The binder covered a surface of the Actinomycetota endoribonuclease YbeY made up of helices, strands and loops, where exposed hydrophobic side chains lay among charged ones. It was a 94-residue minibinder, mutated in rounds, each compared with the parent sequence, the best design up to then. All structures were modelled, and each effect came from comparing predicted interfaces, not from measurement.

Target sequence: MDVFLANEQPVPIDEARLSALARHVLDSEKVDDEAELSILVIDGEHMRKLNSRFAKNDYATDVLAFPMLEGDEDSTMVGDVVLCPDVAKSNAEKLDHSLDRELEVLVVHGTLHLLGYDHKVASEKERMDKRVSEVLDEFNRDARRAN

Starting binder: SERRRAFREAARKLQQAVLRDEELSLEELIEEVSALARGQGDYDEEAIEDELRSSPFGTKVLKGVERYERLVEFLSENYPELREVLERLFEPYV

A model of the two together, with the target as the first chain:
């Protein structure tokens, strides 16, 4: 599994940890070993342009996930998770946790969306939120063992 | 198939260029739009190429969301099914 991260903004982030977490999500969801995921990290001005044009909201959001068009079995690209640390930082402050923690939640959330999880109804949202928590807990346990 | 693979590669390149606010040369744009058209149906690829060369794309390298908007406008007039394919590339989850 290959996770590619492009960071095009100045707020300090843990790129290696976010990439490792995304890889962990793909592995935990038993995605094909040949799978590829892209993470793009941008500033608020860039995110506002994307969110305005493609989600029809004239503001910056903290995450967008763009699926790849479905292909046959030869398609290995899952899609793109687009993160905005500027907005994530504001949201992390409201939730009283770190920017790094907020970005981790967003990466897992965005990746699960690309894998077919949904949150349009309450039961789907509850299942997705539970899965996000489980994946994060497992990842953090494994990271502690590596120390 | 090779046609489906070329279609997916073109869609990916166009998607990445928009999301990452990257430039595509006129020749790259023609190649990628032709590959989308070929994967979608029986389009006159030479006509598409000639029309792109005579459009604002022929005189200016566009990028990001602006290029996407101009390409949608270009396709809307004579290639509505291809425009719909392009629009589907950018339906995000929030």
């Amino acid at each position: 599994m290959d996770v590619f991260l492009a960071n095009e903004q100045p707020v300090p982030i843990d790129e290696a940890r976010l990439s490792a977490l995304a890889r962990h999500v793909l592995d935990s969801e038993k995605v094909d070993d040949e799978a590829e995921l892209s993470i793009l990290v941008i500033d608020g001005e860039h995110m506002r342009k994307l969110n305005s044009r493609f989600a029809k909201n004239d503001y910056a959001t903290d995450v967008l996930a763009f699926p790849m068009l479905e292909g046959d079995e030869d398609s290995t690209m899952v899609g793109d998770v687009v993160l905005c640390p500027d907005v994530a930082k504001s949201n992390a402050e409201k939730l009283d946790h770190s920017l790094d923690r907020e970005l981790e939640v967003l990466v897992v959330h965005g990746t699960l969306h690309l894998l077919g999880y949904d949150h349009k109804v309450a039961s789907e949202k509850e299942r997705m939120d539970k899965r996000v928590s489980e994946v994060l807990d497992e990842f953090n346990r494994d990271a502690r063992r590596a120390n | 198939s090779e046609r489906r693979r070329a279609f997916r590669e073109a869609a990916r390149k166009l998607q990445q260029a928009v999301l990452r606010d990257e430039e595509l040369s006129l020749e790259e744009l023609i190649e990628e739009v032709s590959a989308l058209a070929r994967g979608q149906g029986d389009y006159d690829e030479e006509a598409i190429e000639d029309e792109l060369r005579s459009s604002p794309f022929g005189t200016k390298v566009l990028k990001g969301v602006e290029r996407y908007e101009r390409l949608v406008e270009f396709l809307s007039e004579n290639y509505p099914e291809l425009r719909e394919v392009l629009e589907r590339l950018f339906e995000p989850y929030v």

Round 1 tested R20Y+E69Q+R88K. On the target, R20 had touched L40 and formed a salt bridge with E8, E69 had paired with R53, and R88 had rested on L69. The predicted effect was negative. Y20 reached the target's A6 and D80, and K88 kept its contact, but both salt bridges disappeared, a plausible cost.

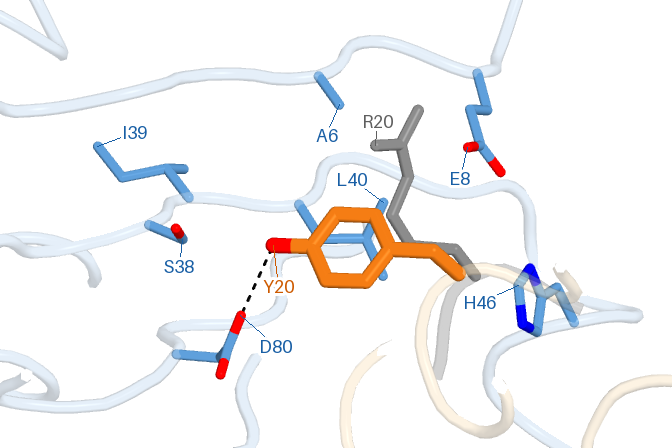
R20Y near the target's E8, L40 and D80, with the old side chain gray, the new orange and target residues blue. Each close-up shows one of several predicted models, with close polar atoms joined by dashes; the text goes by what most predictions agree on, which may be fewer bonds.

Round 2 brought F7I+R12K+R20Q. F7 had leaned on the target's L69, R12 on M68, M77 and D80, and R20 on E8 and L40. This variant was predicted to bind worse. K12 preserved its contacts, but I7 had no stable partner and Q20 lost the salt bridge. The binder's E22 also approached the target's E8, probably adding repulsion.

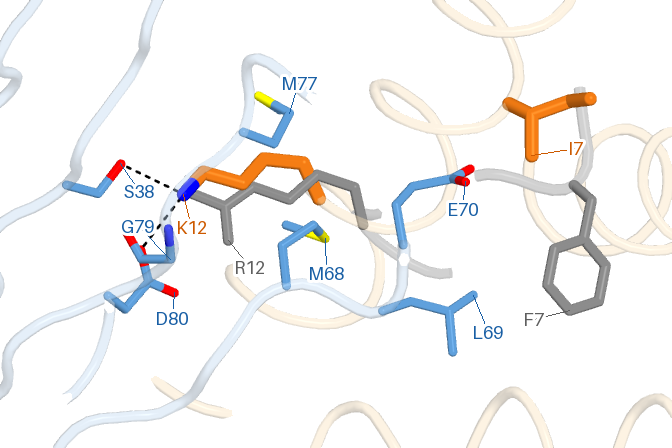
R12K and F7I beside the target's M68, L69, M77 and D80.

In round 3, Q15I+R20F replaced binder residues that had hydrogen-bonded to the target's P67 backbone and paired with its E8, respectively. The predicted effect was strongly negative. No reliable complex emerged, so contacts offered no explanation, although neither new side chain can make those polar bonds.

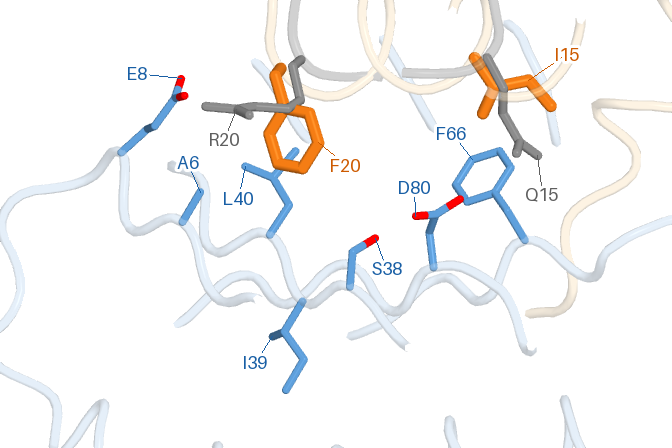
R20F and Q15I with the target's E8, L40, F66 and D80.

Round 4 tried Q16R+Y93I. Q16 had grazed the target's S38 and D80, while Y93 had bonded backbone to backbone with A65 and lain against A65, P67, H113 and L114. Predicted binding was essentially unchanged, and the parent stayed. R16 found no lasting partner. I93 kept the backbone bond and most of the packing, suggesting that an aromatic ring was dispensable.

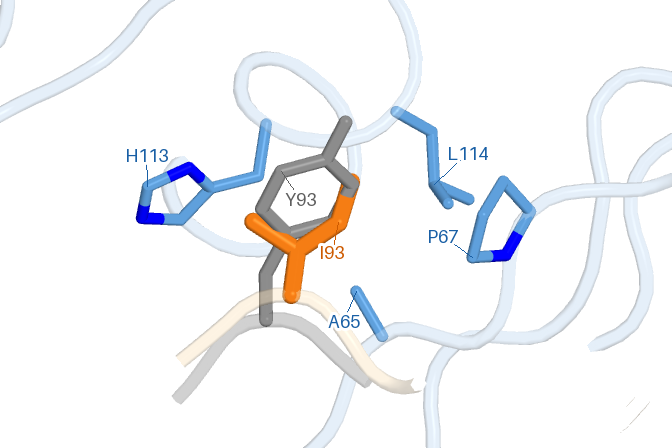
Y93I among the target's A65, P67, H113 and L114.

Round 5 combined R12M+F90D+V94F. R12 had engaged the target's M68, M77 and D80, F90 had sat against F54 and F66, and V94 had skimmed the area around L64 and H109. The design was predicted to bind much worse. M12 retained only M68, F94 remained loosely placed, and D90 paired with the target's R53. That salt bridge probably could not compensate for the lost aromatic packing and D80 pairing.

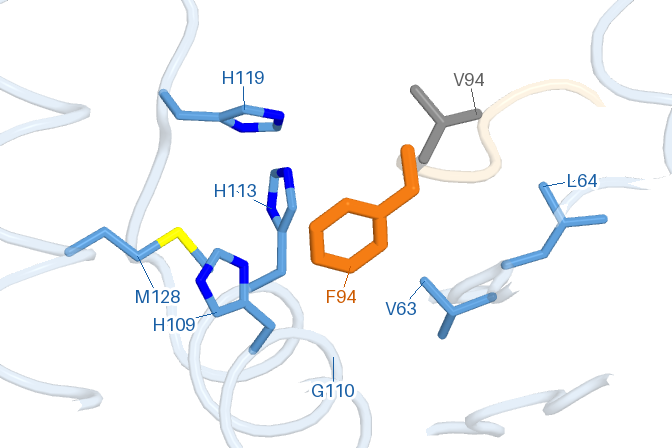
V94F near the target's L64, H109, H113 and H119.

For round 6, the mutations were E69R+R88W+P92Y. E69 had paired with the target's R53, R88 had touched L69, and P92 had nestled against F54, L64 and F66. A large negative effect was predicted. The complex could not be modelled with confidence, so charge repulsion at the target's R53 and crowding by the larger rings remained guesses.

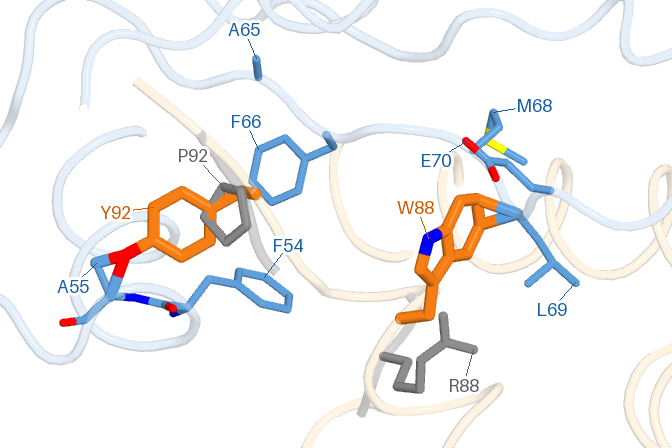
P92Y and R88W with the target's F54, F66 and L69.

Round 7 introduced E91D+V94Q. E91 had only brushed the target's P67, and V94 had lain loosely near L64 and H109. The predicted effect was positive, and this became the parent sequence. D91 stayed peripheral, whereas Q94 hydrogen-bonded to the target's T61, touched L64 and bonded through its backbone to H109, H113 and H119. Better anchoring of the binder's C-terminus was the likely reason, though neither mutation was tested alone.

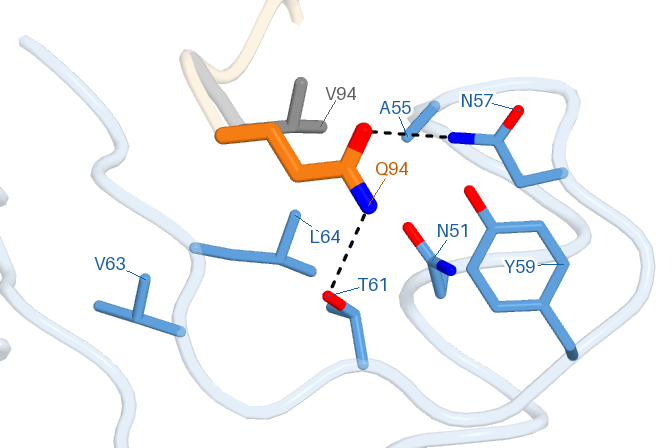
V94Q beside the target's T61, V63 and L64.

Round 8 made R8Q+D21S. R8 had formed a salt bridge with the target's D72 and touched S75, while D21 had hardly reached H46. The pair was predicted to bind worse than the parent. Q8 kept only the S75 contact and S21 stayed marginal, so the missing salt bridge may have mattered here.

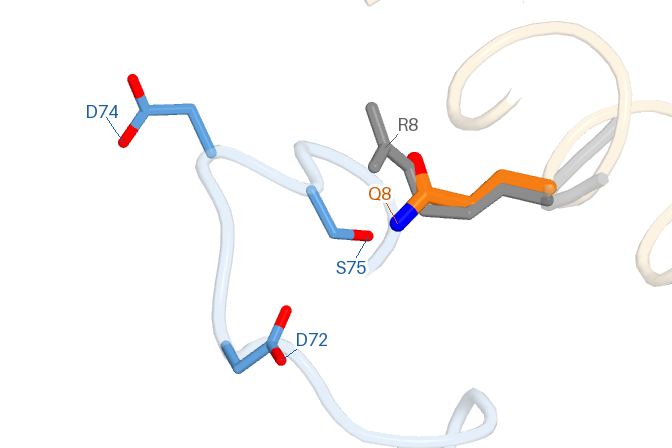
R8Q near the target's D72, D74 and S75.

Round 9 applied R20H+F90V. In this parent, R20 had rested on the target's L40, and F90 on F54 and F66. The predicted effect was sharply negative. H20 added a hydrogen bond to the target's E8, but V90 no longer reached F66, and the binder's Y68 lost the target's R53. Valine was probably too small to span the aromatic patch.

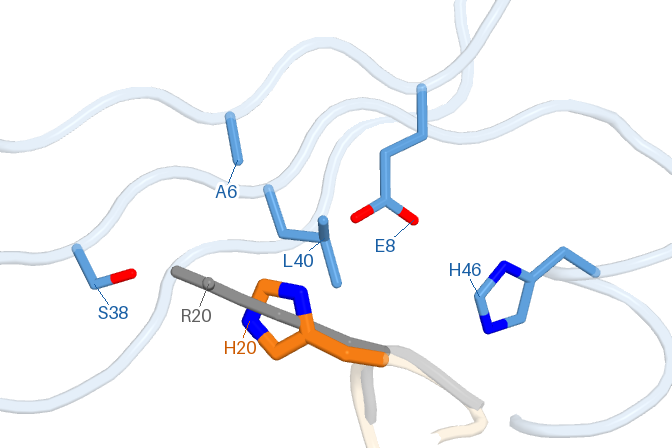
R20H with the target's E8, S38 and L40.

Round 10 examined R8Q+A11G+V65L. R8 had paired with the target's D72, A11 had grazed L69, and V65 had touched R53. Worse binding was predicted. Q8 met D72 without a salt bridge, G11 had no steady partner, and L65 shifted to the target's K49, L50 and F54. Glycine may also have loosened the binder's first helix.

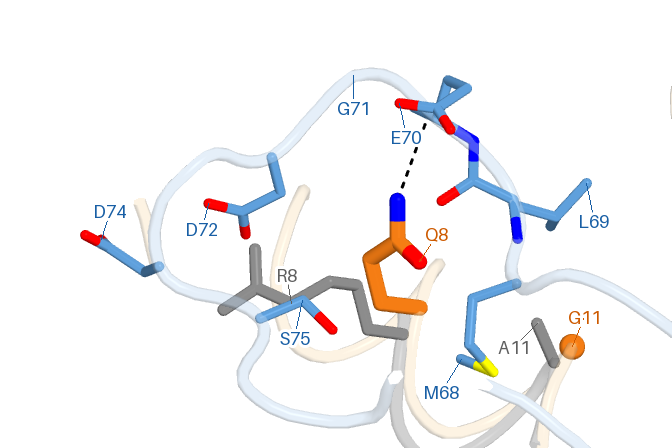
R8Q and A11G beside the target's L69, D72 and S75.

Round 11 involved R8Q+Y68H+D91S. R8 had paired with the target's D72, Y68 had covered R53 and F54, and D91 had brushed P67. This design was predicted to bind better and became the parent sequence. Q8 touched D72, H68 kept F54, S91 stayed peripheral, and the binder's E87 gained a salt bridge to the target's R53. The smaller histidine may have left R53 free to pair. Since R8Q had also appeared in two poorer variants, its partners seemed likelier sources of the gain.

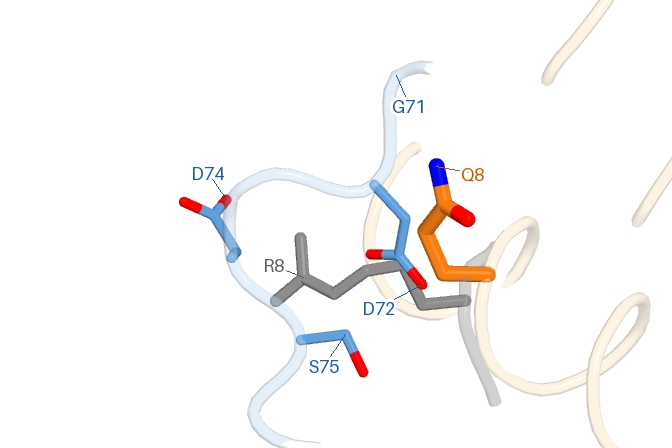
R8Q with the target's G71, D72, D74 and S75.

Round 12 tested A11G+R12K+V65L. A11 had lain near the target's L69, R12 against M68, M77 and D80, and V65 against K49 and R53. The predicted effect was heavily negative. K12 traded the target's M77 and D80 for E36, G11 made only faint contact, and L65 again moved toward L50 and F54. The binder's R20 and E87 lost their salt bridges, suggesting a wider disturbance.

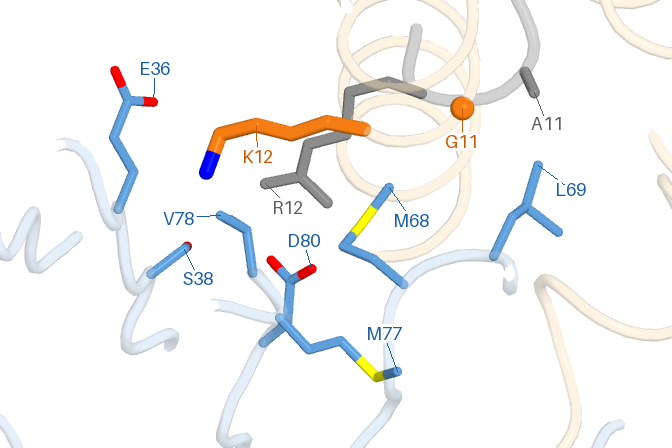
R12K and A11G near the target's E36, M68, M77 and D80.

In round 13, V65D+R88I altered binder residues that had touched the target's K49 and R53, and its L69, respectively. The variant was predicted to bind worse. D65 paired with K49 and I88 kept L69, but the binder's R4, Q8 and H68 lost contacts, perhaps outweighing the new salt bridge.

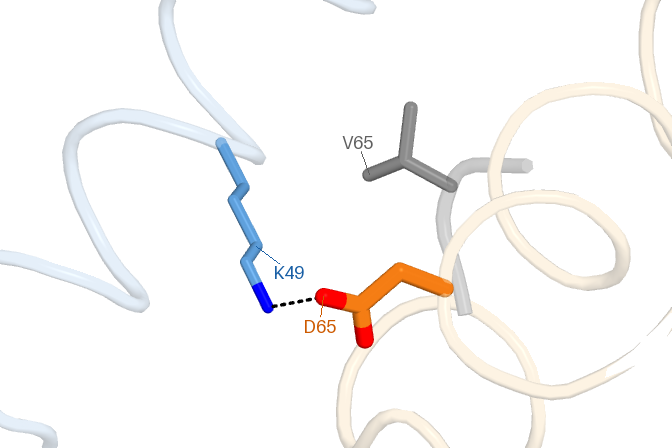
V65D beside the target's K49, with the old binder laid onto the new pose.

Round 14 tried F7Q+Y93K. F7 had rested on the target's L69, and Y93 on A65, P67 and H113. The effect was predicted to be negative. Q7 lost steady contact, and the binder's Q15 lost its hydrogen bond. K93 kept the backbone bond and paired with the target's D118 but no longer covered A65 or P67. Both positions seemed to prefer hydrophobic side chains.

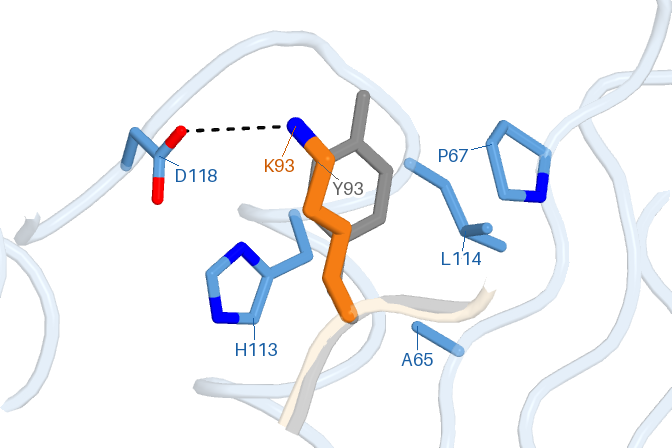
Y93K among the target's A65, P67, H113 and D118.

Round 15 paired Q8N+Y93H, where Q8 had touched the target's D72, and Y93 its A65, P67 and H113. Much worse binding was predicted. N8 hydrogen-bonded to D72 and H93 kept most of tyrosine's contacts, although the binder's R4 lost the target's D74. These modest changes did not explain so large a drop.

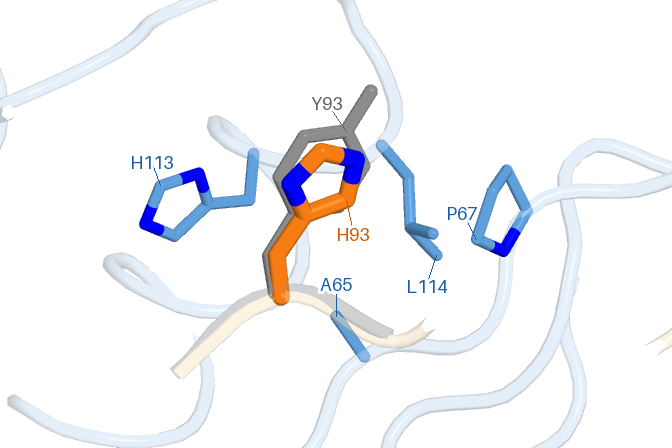
Y93H with the target's A65, P67, H113 and L114.

Round 16 made V18L+Q94V. V18 had sat on the target's F54, and Q94 had bonded through its backbone to H109. The predicted effect was strongly negative. L18 still met F54, but V94 lost its hold, and the binder's E87 lost its salt bridge. This fitted an anchoring role for Q94, though V18L may have contributed.

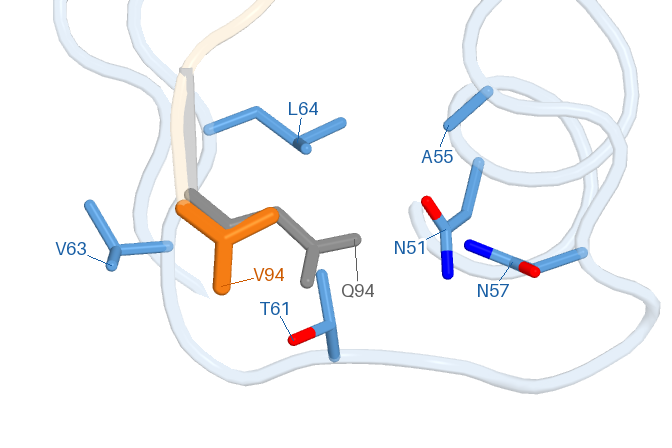
Q94V near the target's T61, V63 and L64.

Round 17 brought L19I+R88L. L19 had lain against the target's L50, F66 and D80, with a backbone bond to H46, and R88 had touched L69. The design was predicted to bind far worse. L88 kept its contact, but I19 lost L50, and the binder's R4 and R20 lost salt bridges. Isoleucine's branching close to the backbone may have fitted this hollow poorly.

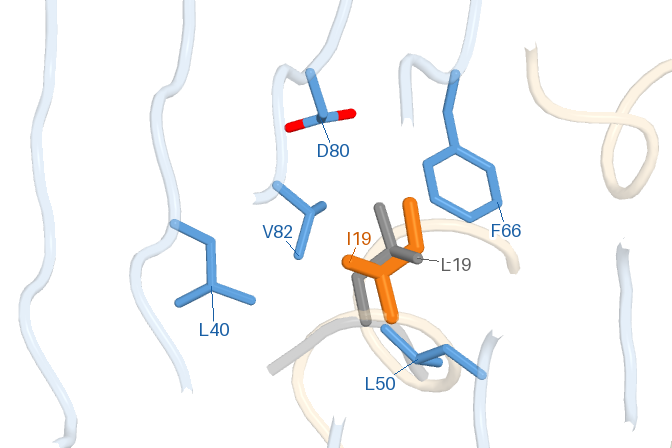
L19I among the target's L40, L50, F66 and D80.

The best design came from round 11 and carried R8Q+Y68H+E91S+V94Q relative to the start. It was predicted to bind far better than the starting binder, with a confidently modelled interface.

Final binder: SERRRAFQEAARKLQQAVLRDEELSLEELIEEVSALARGQGDYDEEAIEDELRSSPFGTKVLKGVERHERLVEFLSENYPELREVLERLFSPYQ

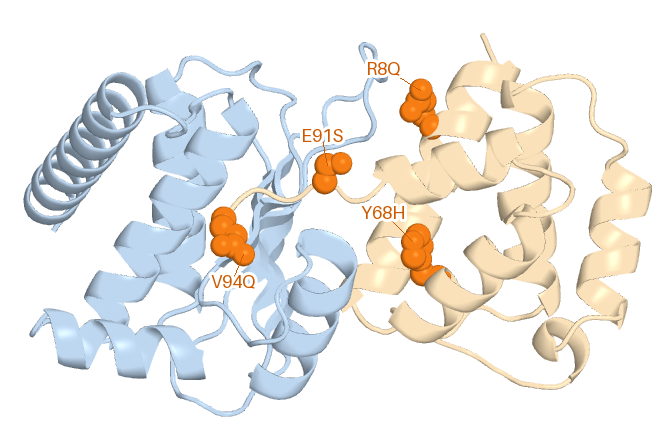
The final complex, with the target pale blue, the binder pale orange and side chains that differ from the start as orange spheres.

Because mutations always came in groups, the preferences of single positions remained inferences. The predictions favored a hydrophobic center, with the binder's V18, L19, F90 and P92 covering the target's L50, F54, L64 and F66, and the binder's F7 on the target's L69. At the C-terminus, they favored tyrosine at binder position 93 (isoleucine seemed tolerable), its backbone bonded to the target's A65, followed by glutamine near the target's H109.

Around this center, the favored design matched polar groups: the binder's R12 with the target's D80, R20 with E8, Q15 with the P67 backbone, and E69 and E87 with R53. Binder positions 8, 68 and 91 accepted glutamine, histidine and serine together. The predictions weighed against variants that replaced R12, L19 or R20, shrank F90, put glycine at position 11, or placed lysine or histidine at 93. New salt bridges did not rescue designs that gave up existing packing.